# Substitutions in a minibinder for UPF0235 protein DCG48_13125

The target is UPF0235 protein DCG48_13125 from Alphaproteobacteria.

Target sequence: MAGPFAPTAGGLSVRLRLTPGGRANRIEGVIPDADGGRVLKAQVTAAPEKGKANQALVKMLAKEWGIAKSGIEVVQGQTARNKTLLIRGDGAALAEAMTNWCKTKGWSFND

Starting minibinder, 63 residues: SERIEELRAEVRELEEIRRRLRDMLERGDDEYLSPSAIGRLLFSISMAIYRLKRRIQEEEANQ

A model of the two together, with the target as the first chain:
Amino acid sequence: MAGPFAPTAGGLSVRLRLTPGGRANRIEGVIPDADGGRVLKAQVTAAPEKGKANQALVKMLAKEWGIAKSGIEVVQGQTARNKTLLIRGDGAALAEAMTNWCKTKGWSFND
Amino acid sequence: SERIEELRAEVRELEEIRRRLRDMLERGDDEYLSPSAIGRLLFSISMAIYRLKRRIQEEEANQ
């Protein structure tokens, strides 16, 4: 079962499901997706309108991963809950780093 | 430039430390650090290397 992280030529693709208008900004874990893969699940307090939820999501992830917001882009699902992000850089190196990050959280997505 | 070379040297040092941490995890060497502690260090050092490499790219673009 594919995990949320996939190396690409431009960096690391991250599949994610976002809940806007929640009670807190938080990254909740790795969950199954309807297509048989896995996605990160996250919540932000920001409303979905005018890209506010996307901005809050990117800010939260940048802080969590210790990288600049400009290195993270929503490349699919700008207006949908199911999103794909790109982290610019070395995709294989980023994939290994994100696997270690998930291990630090106790989140598994072994396929 | 001297600044770019300083950043590259730091990257090389961190990459060596990361390699040693990977080796410890692969061998199951937990004499001083638990597997969970090694995992946290591997994540942190990988993101530090990422940030330094982006800084090098920025400095090169400004030459």
């Amino acid at each position: 079962m594919a995990g949320p992280f996939a190396p690409t030529a431009g960096g690391l693709s991250v599949r994610l499901r976002l809940t806007p208008g929640g009670r807190a900004n938080r990254i909740e874990g790795v969950i199954p997706d309807a297509d048989g893969g896995r996605v990160l699940k996250a919540q932000v307090t920001a409303a979905p309108e005018k890209g506010k939820a996307n901005q809050a999501l990117v800010k939260m992830l940048a802080k969590e991963w210790g990288i600049a917001k400009s290195g993270i882009e929503v490349v699919q699902g700008q207006t949908a809950r199911n999103k794909t992000l790109l982290i610019r850089g070395d995709g294989a190196a980023l994939a290994e780093a994100m696997t270690n990050w998930c291990k630090t959280k106790g989140w598994s997505f072994n396929d | 430039s001297e600044r770019i070379e300083e950043l590259r040297a730091e990257v090389r040092e961190l990459e060596e430390i990361r390699r040693r941490l990977r080796d410890m995890l692969e061998r199951g060497d937990d004499e001083y650090l638990s597997p969970s502690a090694i995992g946290r260090l591997l994540f942190s050092i990988s993101m530090a290397i990422y940030r330094l490499k982006r800084r090098i790219q920025e400095e090169e673009a400004n030459q």

The structures and binding effects reported here, plausible as they may be, are computed predictions and not measurements.

## Leucine in place of Arg40

Imagine a version of this binder that differs from the starting design, the best design so far, only by leucine in place of Arg40 on helix 2. How would its affinity for the target compare?

Result: Comparable predicted affinity, roughly unchanged. The binder's Arg40 packs against the target's Thr104, and Leu40 does the same. Arginine's charge probably adds little here, since an uncharged side chain keeps the contact. The starting design remains the reference.

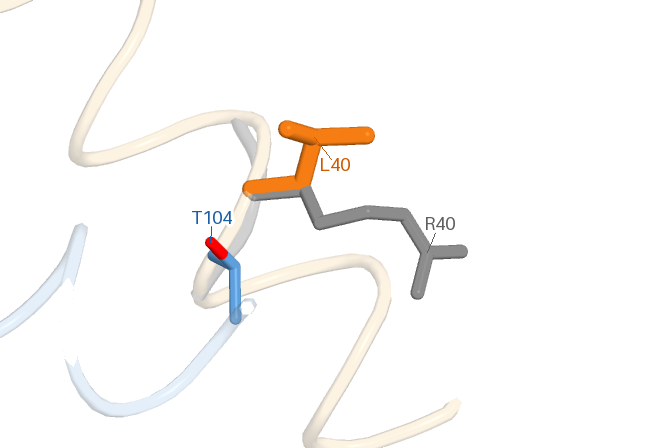
Leucine in place of Arg40, near the target's Thr104; the old side chain is gray, the new one orange and the target's residues blue. In every panel, a dashed line is a polar contact in that particular model; a bond that most other predictions lack is treated as absent in the text.

## Glutamate in place of Gln57

How does glutamate in place of Gln57, far along the binder's helix 2, look for binding?

Result: Unremarkable, with predicted binding about unchanged. Neither Gln57 nor Glu57 has a lasting contact with the target. Elsewhere, the binder's Arg54 comes near the target's Arg88, which has the same charge, and the binder's Phe43 no longer packs on Asn100. Neither shift comes with a clear change in the prediction. The starting design stays in place.

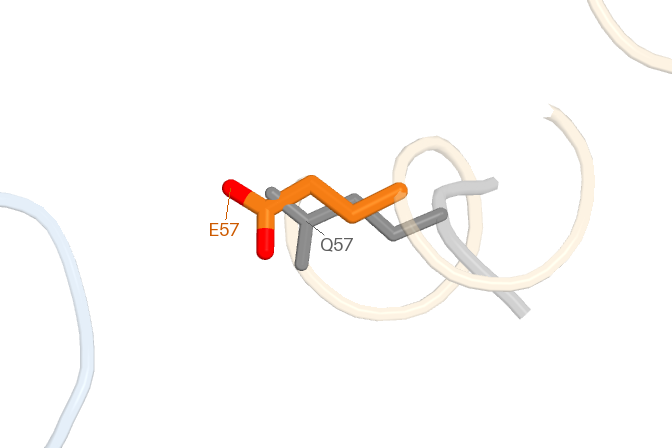
Glutamate in place of Gln57, with no target residue close enough to be drawn.

## Histidine in place of Ser46 and isoleucine in place of Met47

Does a candidate with histidine in place of Ser46 and isoleucine in place of Met47, neighbors on helix 2, make the binder–target association less stable?

Result: Yes, the association is predicted to become much less stable. In the starting design, Ser46 packs on the target's Ala97 and Met47 on its Met98. With both substitutions, the model offers no trustworthy placement for either residue. Histidine is bulkier and more polar than the small Ala97 may favor, but the pair was made together, so the loss can't be assigned to one of them. The starting design is kept.

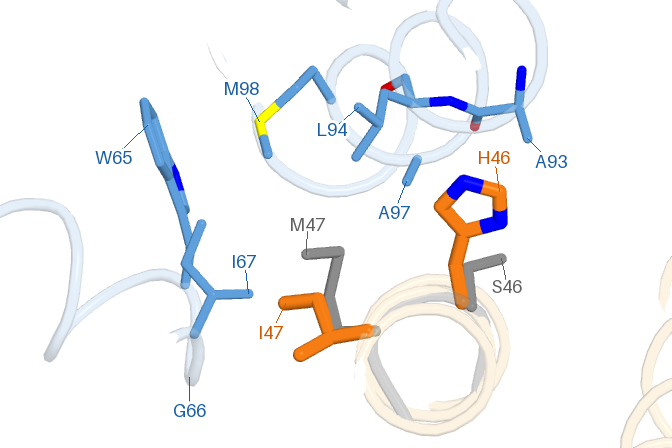
Histidine in place of Ser46 and isoleucine in place of Met47, laid onto the earlier design's pose, near the target's Trp65, Gly66, Ile67, Ala93, Leu94, Ala97 and Met98.

## Aspartate in place of Leu25 and alanine in place of Leu52

Does aspartate in place of Leu25 on helix 1, combined with alanine in place of Leu52 on helix 2, confer improved recognition of the target?

Result: No; predicted recognition is essentially unaffected. Neither leucine holds a lasting contact with the target. Asp25 only grazes the target's Lys103, so although the charges are opposite, the attraction is probably weak. Ala52 still has no lasting contact, and the binder's Met47 stops packing on Met98. The starting design carries on.

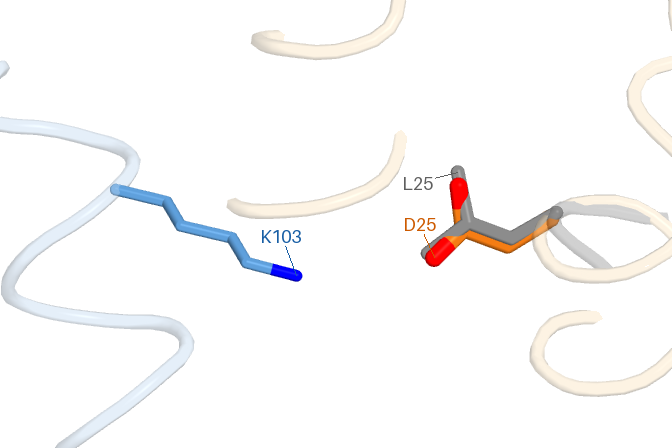
Aspartate in place of Leu25, near the target's Lys103.

## Alanine in place of Leu41 and isoleucine in place of Tyr50

Imagine a version of this binder that differs from the best design so far only by alanine in place of Leu41 and isoleucine in place of Tyr50, both on helix 2. How would its affinity for the target compare?

Result: Much lower predicted affinity than the reference. Tyr50 packs on the target's Ile67, Arg88 and Leu94, and its side chain hydrogen-bonds to the backbone of Arg88. Leu41 has no lasting target contact. In the new candidate, neither position is placed with confidence. Isoleucine is greasy but can't form tyrosine's hydrogen bond, which may contribute; the share owed to Ala41 is unknown. The starting design still leads.

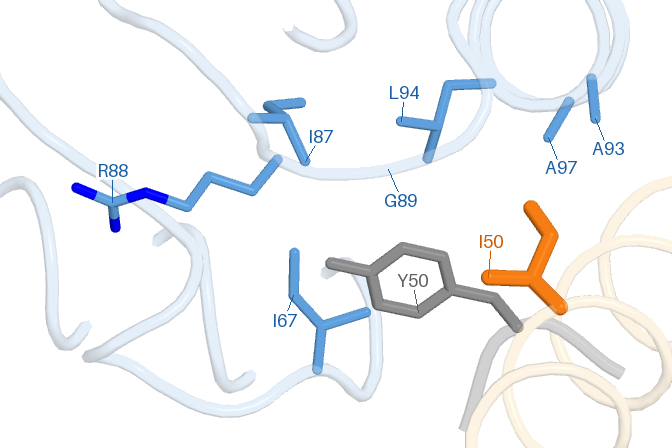
Isoleucine in place of Tyr50, near the target's Ile67, Ile87, Arg88, Gly89, Ala93, Leu94 and Ala97.

## Glutamate in place of Arg22 and phenylalanine in place of Tyr50

How does a candidate with glutamate in place of Arg22 on helix 1 and phenylalanine in place of Tyr50 on helix 2 look for binding?

Result: Poor; binding is predicted to deteriorate severely. Arg22 forms a salt bridge with the target's Glu96, while Tyr50 makes the packing contacts and hydrogen bond just described. The model places neither replacement reliably. Glu22 would bring a negative charge to a negative partner, a likely source of trouble, but Phe50 also gives up the tyrosine's hydroxyl, and the two effects aren't separated. The starting design is retained.

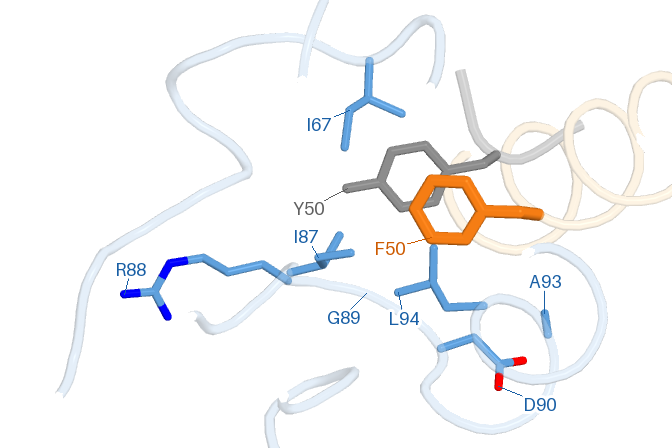
Phenylalanine in place of Tyr50, near the target's Ile67, Ile87, Arg88, Gly89, Asp90, Ala93 and Leu94.

## Tyrosine in place of Leu42 and of Phe43

Does tyrosine in place of both Leu42 and Phe43 on helix 2 make the binder–target association less stable?

Result: Yes, the association is predicted to become less stable. Leu42 lightly touches the target's Asn100; Tyr42 packs on Glu96 and Asn100 and hydrogen-bonds to Glu96. Phe43 packs on Trp65, Ala97, Asn100 and Trp101, but Tyr43 keeps only Asn100 and Trp101. The new polar contact evidently doesn't make up for the whole change, perhaps because tyrosine's hydroxyl suits the nonpolar part of the site less well. Which tyrosine does the harm is unresolved, and the starting design stays.

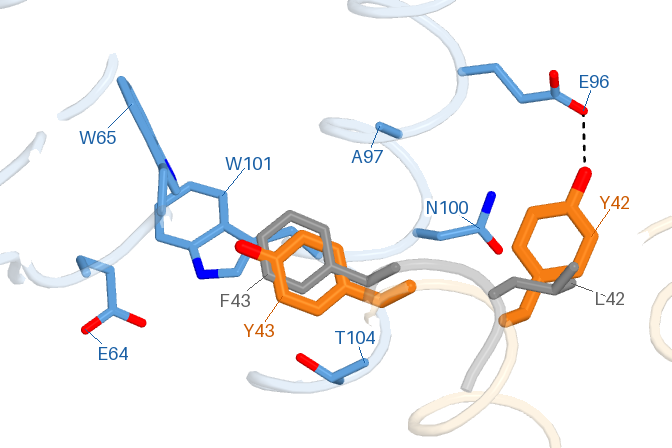
Tyrosine in place of Leu42 and Phe43, near the target's Glu64, Trp65, Glu96, Ala97, Asn100, Trp101 and Thr104.

## Arginine in place of Ser36 and leucine in place of Ser46

Does arginine in place of Ser36, together with leucine in place of Ser46, both on helix 2, confer improved recognition of the target?

Result: Yes, recognition is predicted to improve. Ser36 has no lasting target contact, whereas Arg36 packs on Thr104. Ser46 packs on Ala97, and Leu46 reaches both Ala97 and Glu96. The binder's Arg18 also gains a salt bridge with Glu96, while Met47 loses its packing on Met98. Longer side chains probably help by covering more of the target, though the pair shares the credit. Both substitutions are carried forward in the new best design so far.

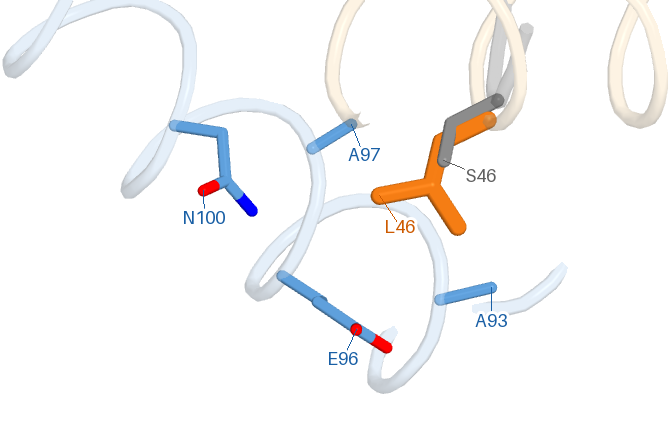
Leucine in place of Ser46, near the target's Ala93, Glu96, Ala97 and Asn100.

## Aspartate in place of Arg19

Imagine a version of this binder that differs from the best design so far only by aspartate in place of Arg19 on helix 1. How would its affinity for the target compare?

Result: Higher predicted affinity than the reference. The contacts don't explain why. Neither Arg19 nor Asp19 has a lasting contact with the target, and the candidate even loses the salt bridge from the binder's Arg18 to Glu96 and the packing of Met47 on Trp65. Asp19 joins Arg36 and Leu46 in the new best design so far.

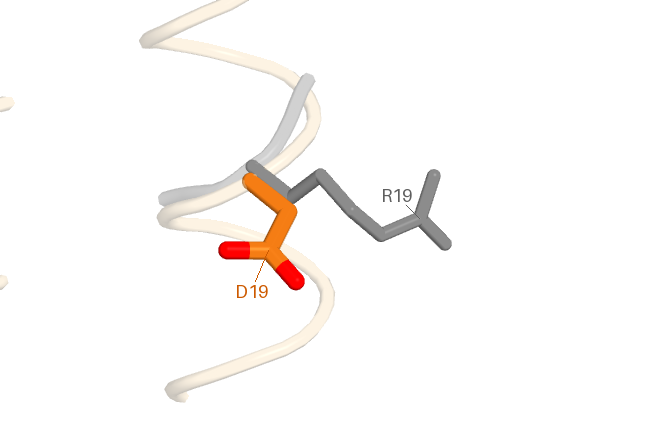
Aspartate in place of Arg19, with no target residue close enough to be drawn.

## Lysine in place of Met47 and of Arg54

How does lysine in place of both Met47 and Arg54 on helix 2 look for binding?

Result: Poor; binding is predicted to deteriorate severely. Met47 lightly touches the target's Trp65, Ile67, Leu94, Ala97 and Met98, and Arg54 lightly touches Arg88. Neither lysine gets a dependable position in the model. A charged lysine at 47 would face a largely nonpolar group, which is a plausible problem, but the candidate doesn't separate it from the change at 54. The best design so far is unchanged.

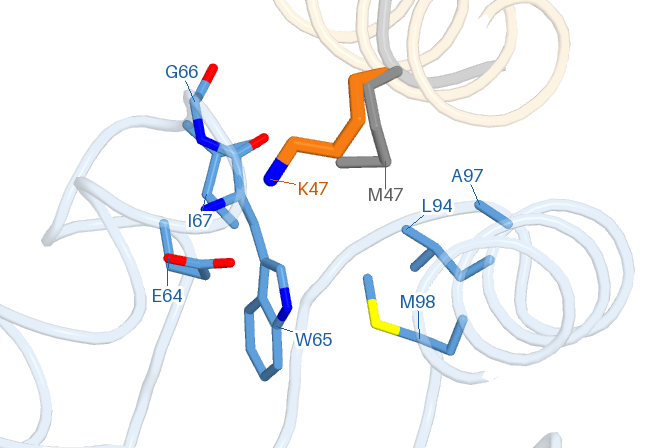
Lysine in place of Met47, laid onto the earlier design's pose, near the target's Glu64, Trp65, Gly66, Ile67, Leu94, Ala97 and Met98.

## Phenylalanine in place of Leu46

Does phenylalanine in place of Leu46 on helix 2 make the binder–target association less stable?

Result: Yes, the association is predicted to become much less stable. The listed contacts don't show why: Leu46 and Phe46 both pack on the target's Glu96 and Ala97. Phenylalanine's greater bulk may fit poorly, but that is only a guess. Leu46 is kept.

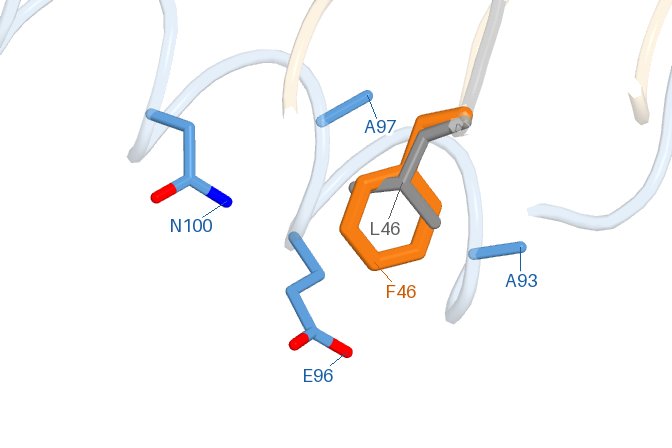
Phenylalanine in place of Leu46, near the target's Ala93, Glu96, Ala97 and Asn100.

## Glutamate in place of Arg36 and leucine in place of Arg40

Does glutamate in place of Arg36, with leucine in place of Arg40, confer improved recognition of the target?

Result: No; predicted recognition is about the same. Arg36 and Glu36 each lightly touch the target's Thr104, and Arg40 and Leu40 each pack on it. Met47 also gains packing on Leu94. Thr104 is uncharged, which may be why losing two positive charges matters little. Arg36 and Arg40 both stay.

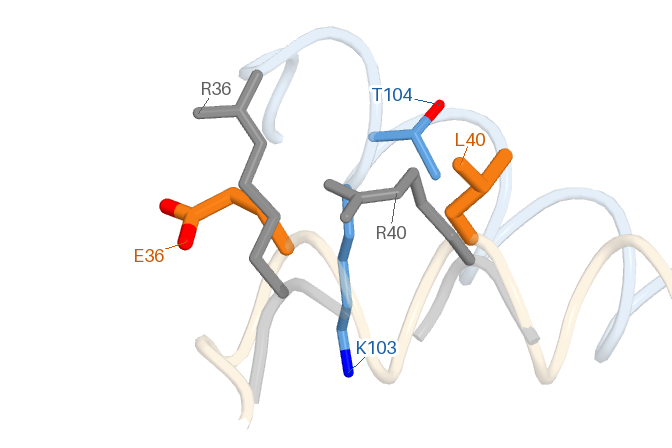
Glutamate in place of Arg36 and leucine in place of Arg40, near the target's Lys103 and Thr104.

## Histidine in place of Arg36 and leucine in place of Arg51

Imagine a version of this binder that differs from the best design so far only by histidine in place of Arg36 and leucine in place of Arg51, both on helix 2. How would its affinity for the target compare?

Result: Lower predicted affinity than the reference. His36 packs on the target's Thr104, which Arg36 only brushes. Arg51's side chain hydrogen-bonds to the backbone of Gly66; Leu51 can't, and packs on Ile67 instead. That lost hydrogen bond is a likely contributor, though the pair isn't separated. The best design so far is retained.

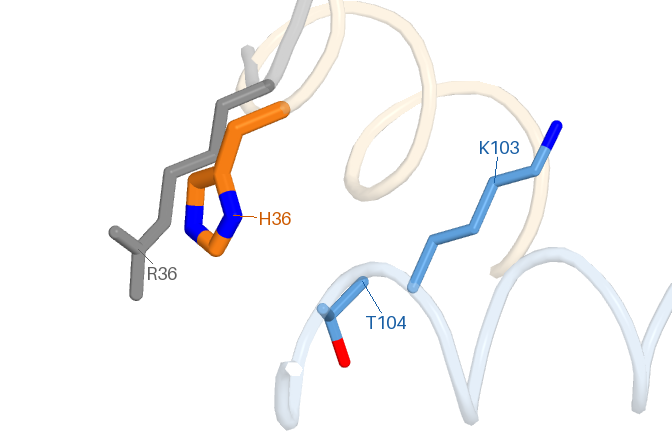
Histidine in place of Arg36, near the target's Lys103 and Thr104.

## Phenylalanine in place of Arg22

How does phenylalanine in place of Arg22 on helix 1 look for binding?

Result: Poor; binding is predicted to deteriorate severely. Arg22 forms a salt bridge with the target's Glu96. Phe22 still packs on Glu96 but has no charge to pair with it, which probably accounts for much of the loss. Here the substitution stands alone, so the effect belongs to position 22. Arg22 stays.

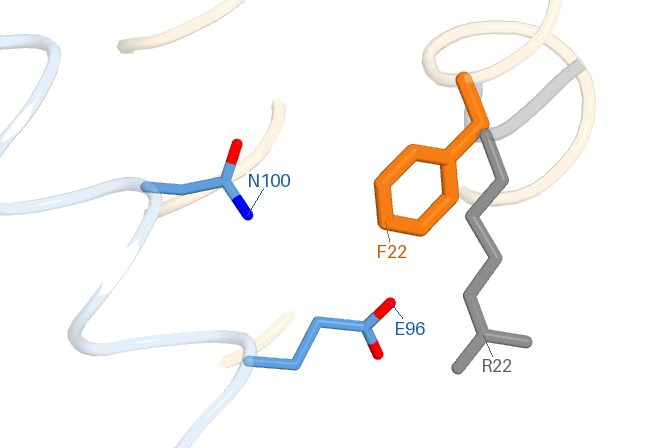
Phenylalanine in place of Arg22, near the target's Glu96 and Asn100.

## Tyrosine in place of Gly39

Does tyrosine in place of Gly39 on helix 2 make the binder–target association less stable?

Result: No, the association is predicted to become more stable. Gly39 barely meets the target's Asn100 and Thr104, while Tyr39 packs on Lys103. The backbone of the binder's Arg40 also gains a hydrogen bond to Thr104, and Met47 gains packing on Leu94. The likely reason is that tyrosine supplies a large side chain where glycine has none. Tyr39 is carried forward alongside Arg36, Leu46 and Asp19.

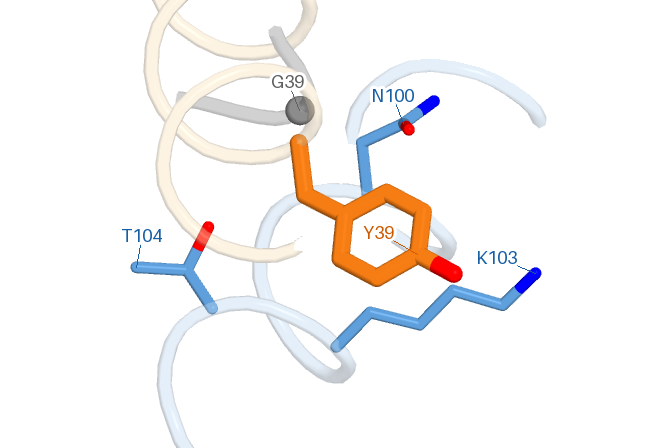
Tyrosine in place of Gly39, near the target's Asn100, Lys103 and Thr104.

## Leucine in place of Arg40, with Tyr39 present

Does leucine in place of Arg40, now beside Tyr39, confer improved recognition of the target?

Result: No; predicted recognition is about the same. Leu40 keeps the packing on the target's Thr104 but loses the backbone hydrogen bond that residue 40 makes to it. As in the earlier background, the arginine side chain seems dispensable. Arg40 remains in the best design so far.

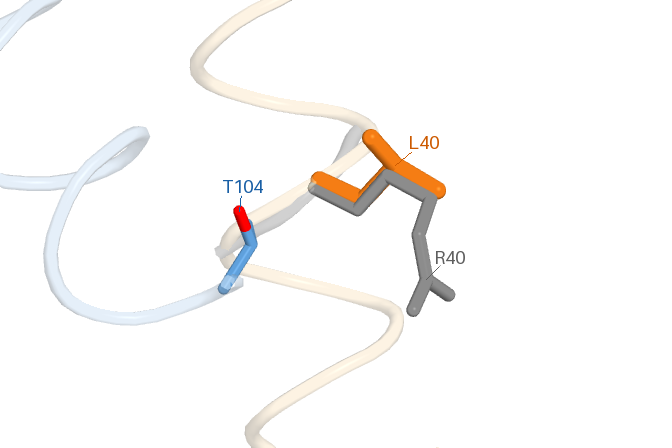
Leucine in place of Arg40, near the target's Thr104.

## Arginine in place of Glu6

Imagine a version of this binder that differs from the best design so far only by arginine in place of Glu6, near the start of helix 1. How would its affinity for the target compare?

Result: Comparable predicted affinity, roughly unchanged. Neither Glu6 nor Arg6 has a lasting target contact, so even a reversed charge probably has little to act on. The backbone hydrogen bond from Arg40 to Thr104 disappears without a clear penalty. Glu6 stays.

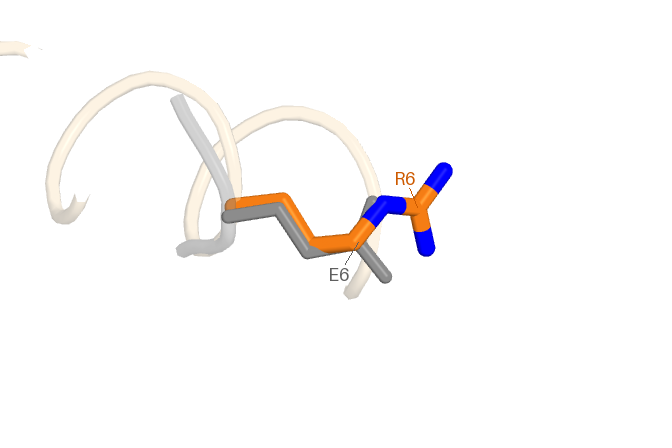
Arginine in place of Glu6, with no target residue close enough to be drawn.

## Glutamate in place of Gln57, with Tyr39 present

How does glutamate in place of Gln57 look for binding in the current background?

Result: Unremarkable, with predicted binding about unchanged, as in the starting design. Residue 57 lacks a lasting target contact before and after, which likely explains its tolerance. Gln57 stays.

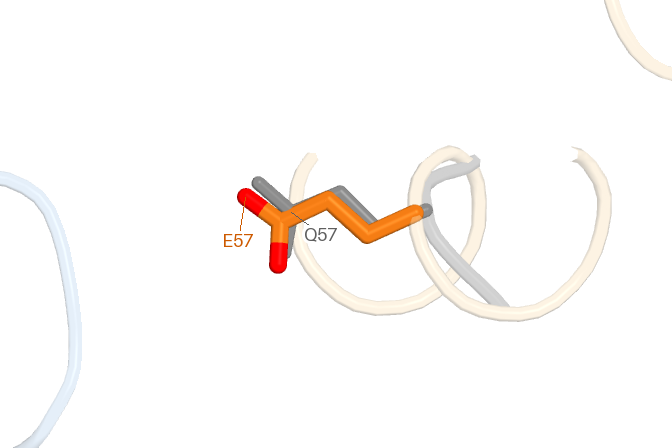
Glutamate in place of Gln57, with no target residue close enough to be drawn.

## Methionine in place of Arg54

Does methionine in place of Arg54 on helix 2 make the binder–target association less stable?

Result: No, predicted stability is about the same. Arg54 lightly touches the target's Arg88 and Gly89, and Met54 lightly touches Arg88 alone. With so little contact at the outset, there is probably little to lose. Arg40's backbone hydrogen bond to Thr104 also goes, again without a clear cost. Arg54 stays.

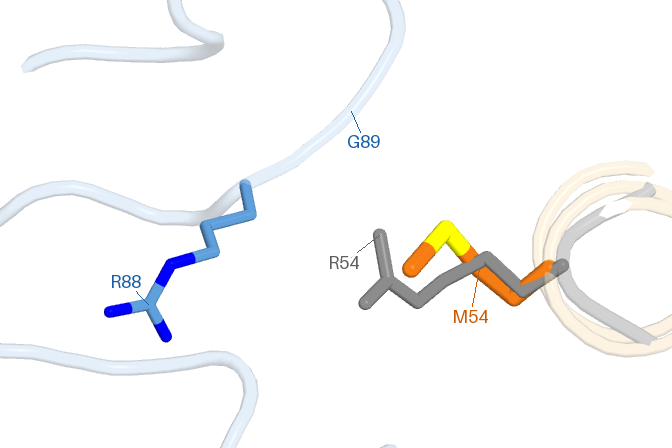
Methionine in place of Arg54, near the target's Arg88 and Gly89.

## The overall best design

The overall best is the starting design with arginine in place of Ser36, leucine in place of Ser46, aspartate in place of Arg19 and tyrosine in place of Gly39. Its predicted binding is far better than that of the starting design.

Final minibinder: SERIEELRAEVRELEEIRDRLRDMLERGDDEYLSPRAIYRLLFSILMAIYRLKRRIQEEEANQ

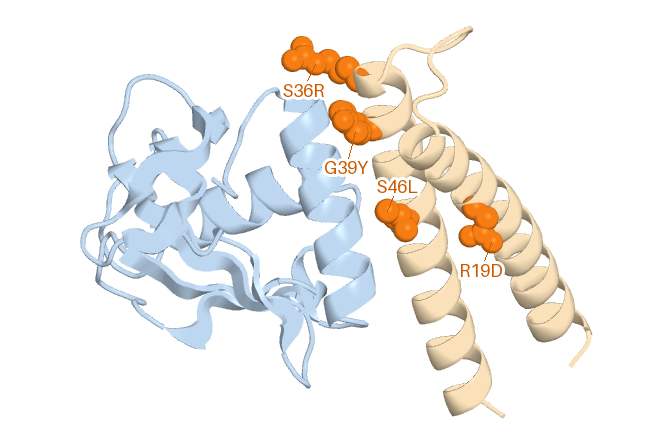
The whole final complex, with the target in pale blue, the binder in pale orange and the side chains that differ from the start shown as orange spheres.

## What this target wants from a binder

The predictions favor a positive charge at binder position 22, facing the target's Glu96. Phenylalanine alone there is costly, and glutamate appears in a candidate that fails badly. They also favor a mid-sized, nonpolar side chain at 46: leucine arrives with a gain shared with Arg36, while phenylalanine alone is much worse.

Along the rest of helix 2, the modelled interface rests on Phe43 against Trp65, Ala97, Asn100 and Trp101; on Met47 against Leu94, Ala97 and Met98; and on Tyr50 against Ile67, Arg88 and Leu94. Keeping these residues is the cautious choice, as is keeping Arg51 for its hydrogen bond to the backbone of Gly66. The evidence is weaker here, because every loss at these four positions came with a second substitution.

At the edge of the site, tyrosine at 39 is favored for its reach to Lys103. Position 40 accepts arginine or leucine against Thr104, and position 36 seems similarly tolerant, though it was never changed alone. Positions 6 and 57 have no lasting contact and little predicted effect, and 54 tolerates methionine. Asp19 is a reminder that a helpful substitution may have no visible contact to explain it.

What the predictions advise against is removing the positive charge opposite Glu96, overfilling position 46, and, more tentatively, placing polar or charged groups against the nonpolar surface around Trp65, Leu94 and Ala97.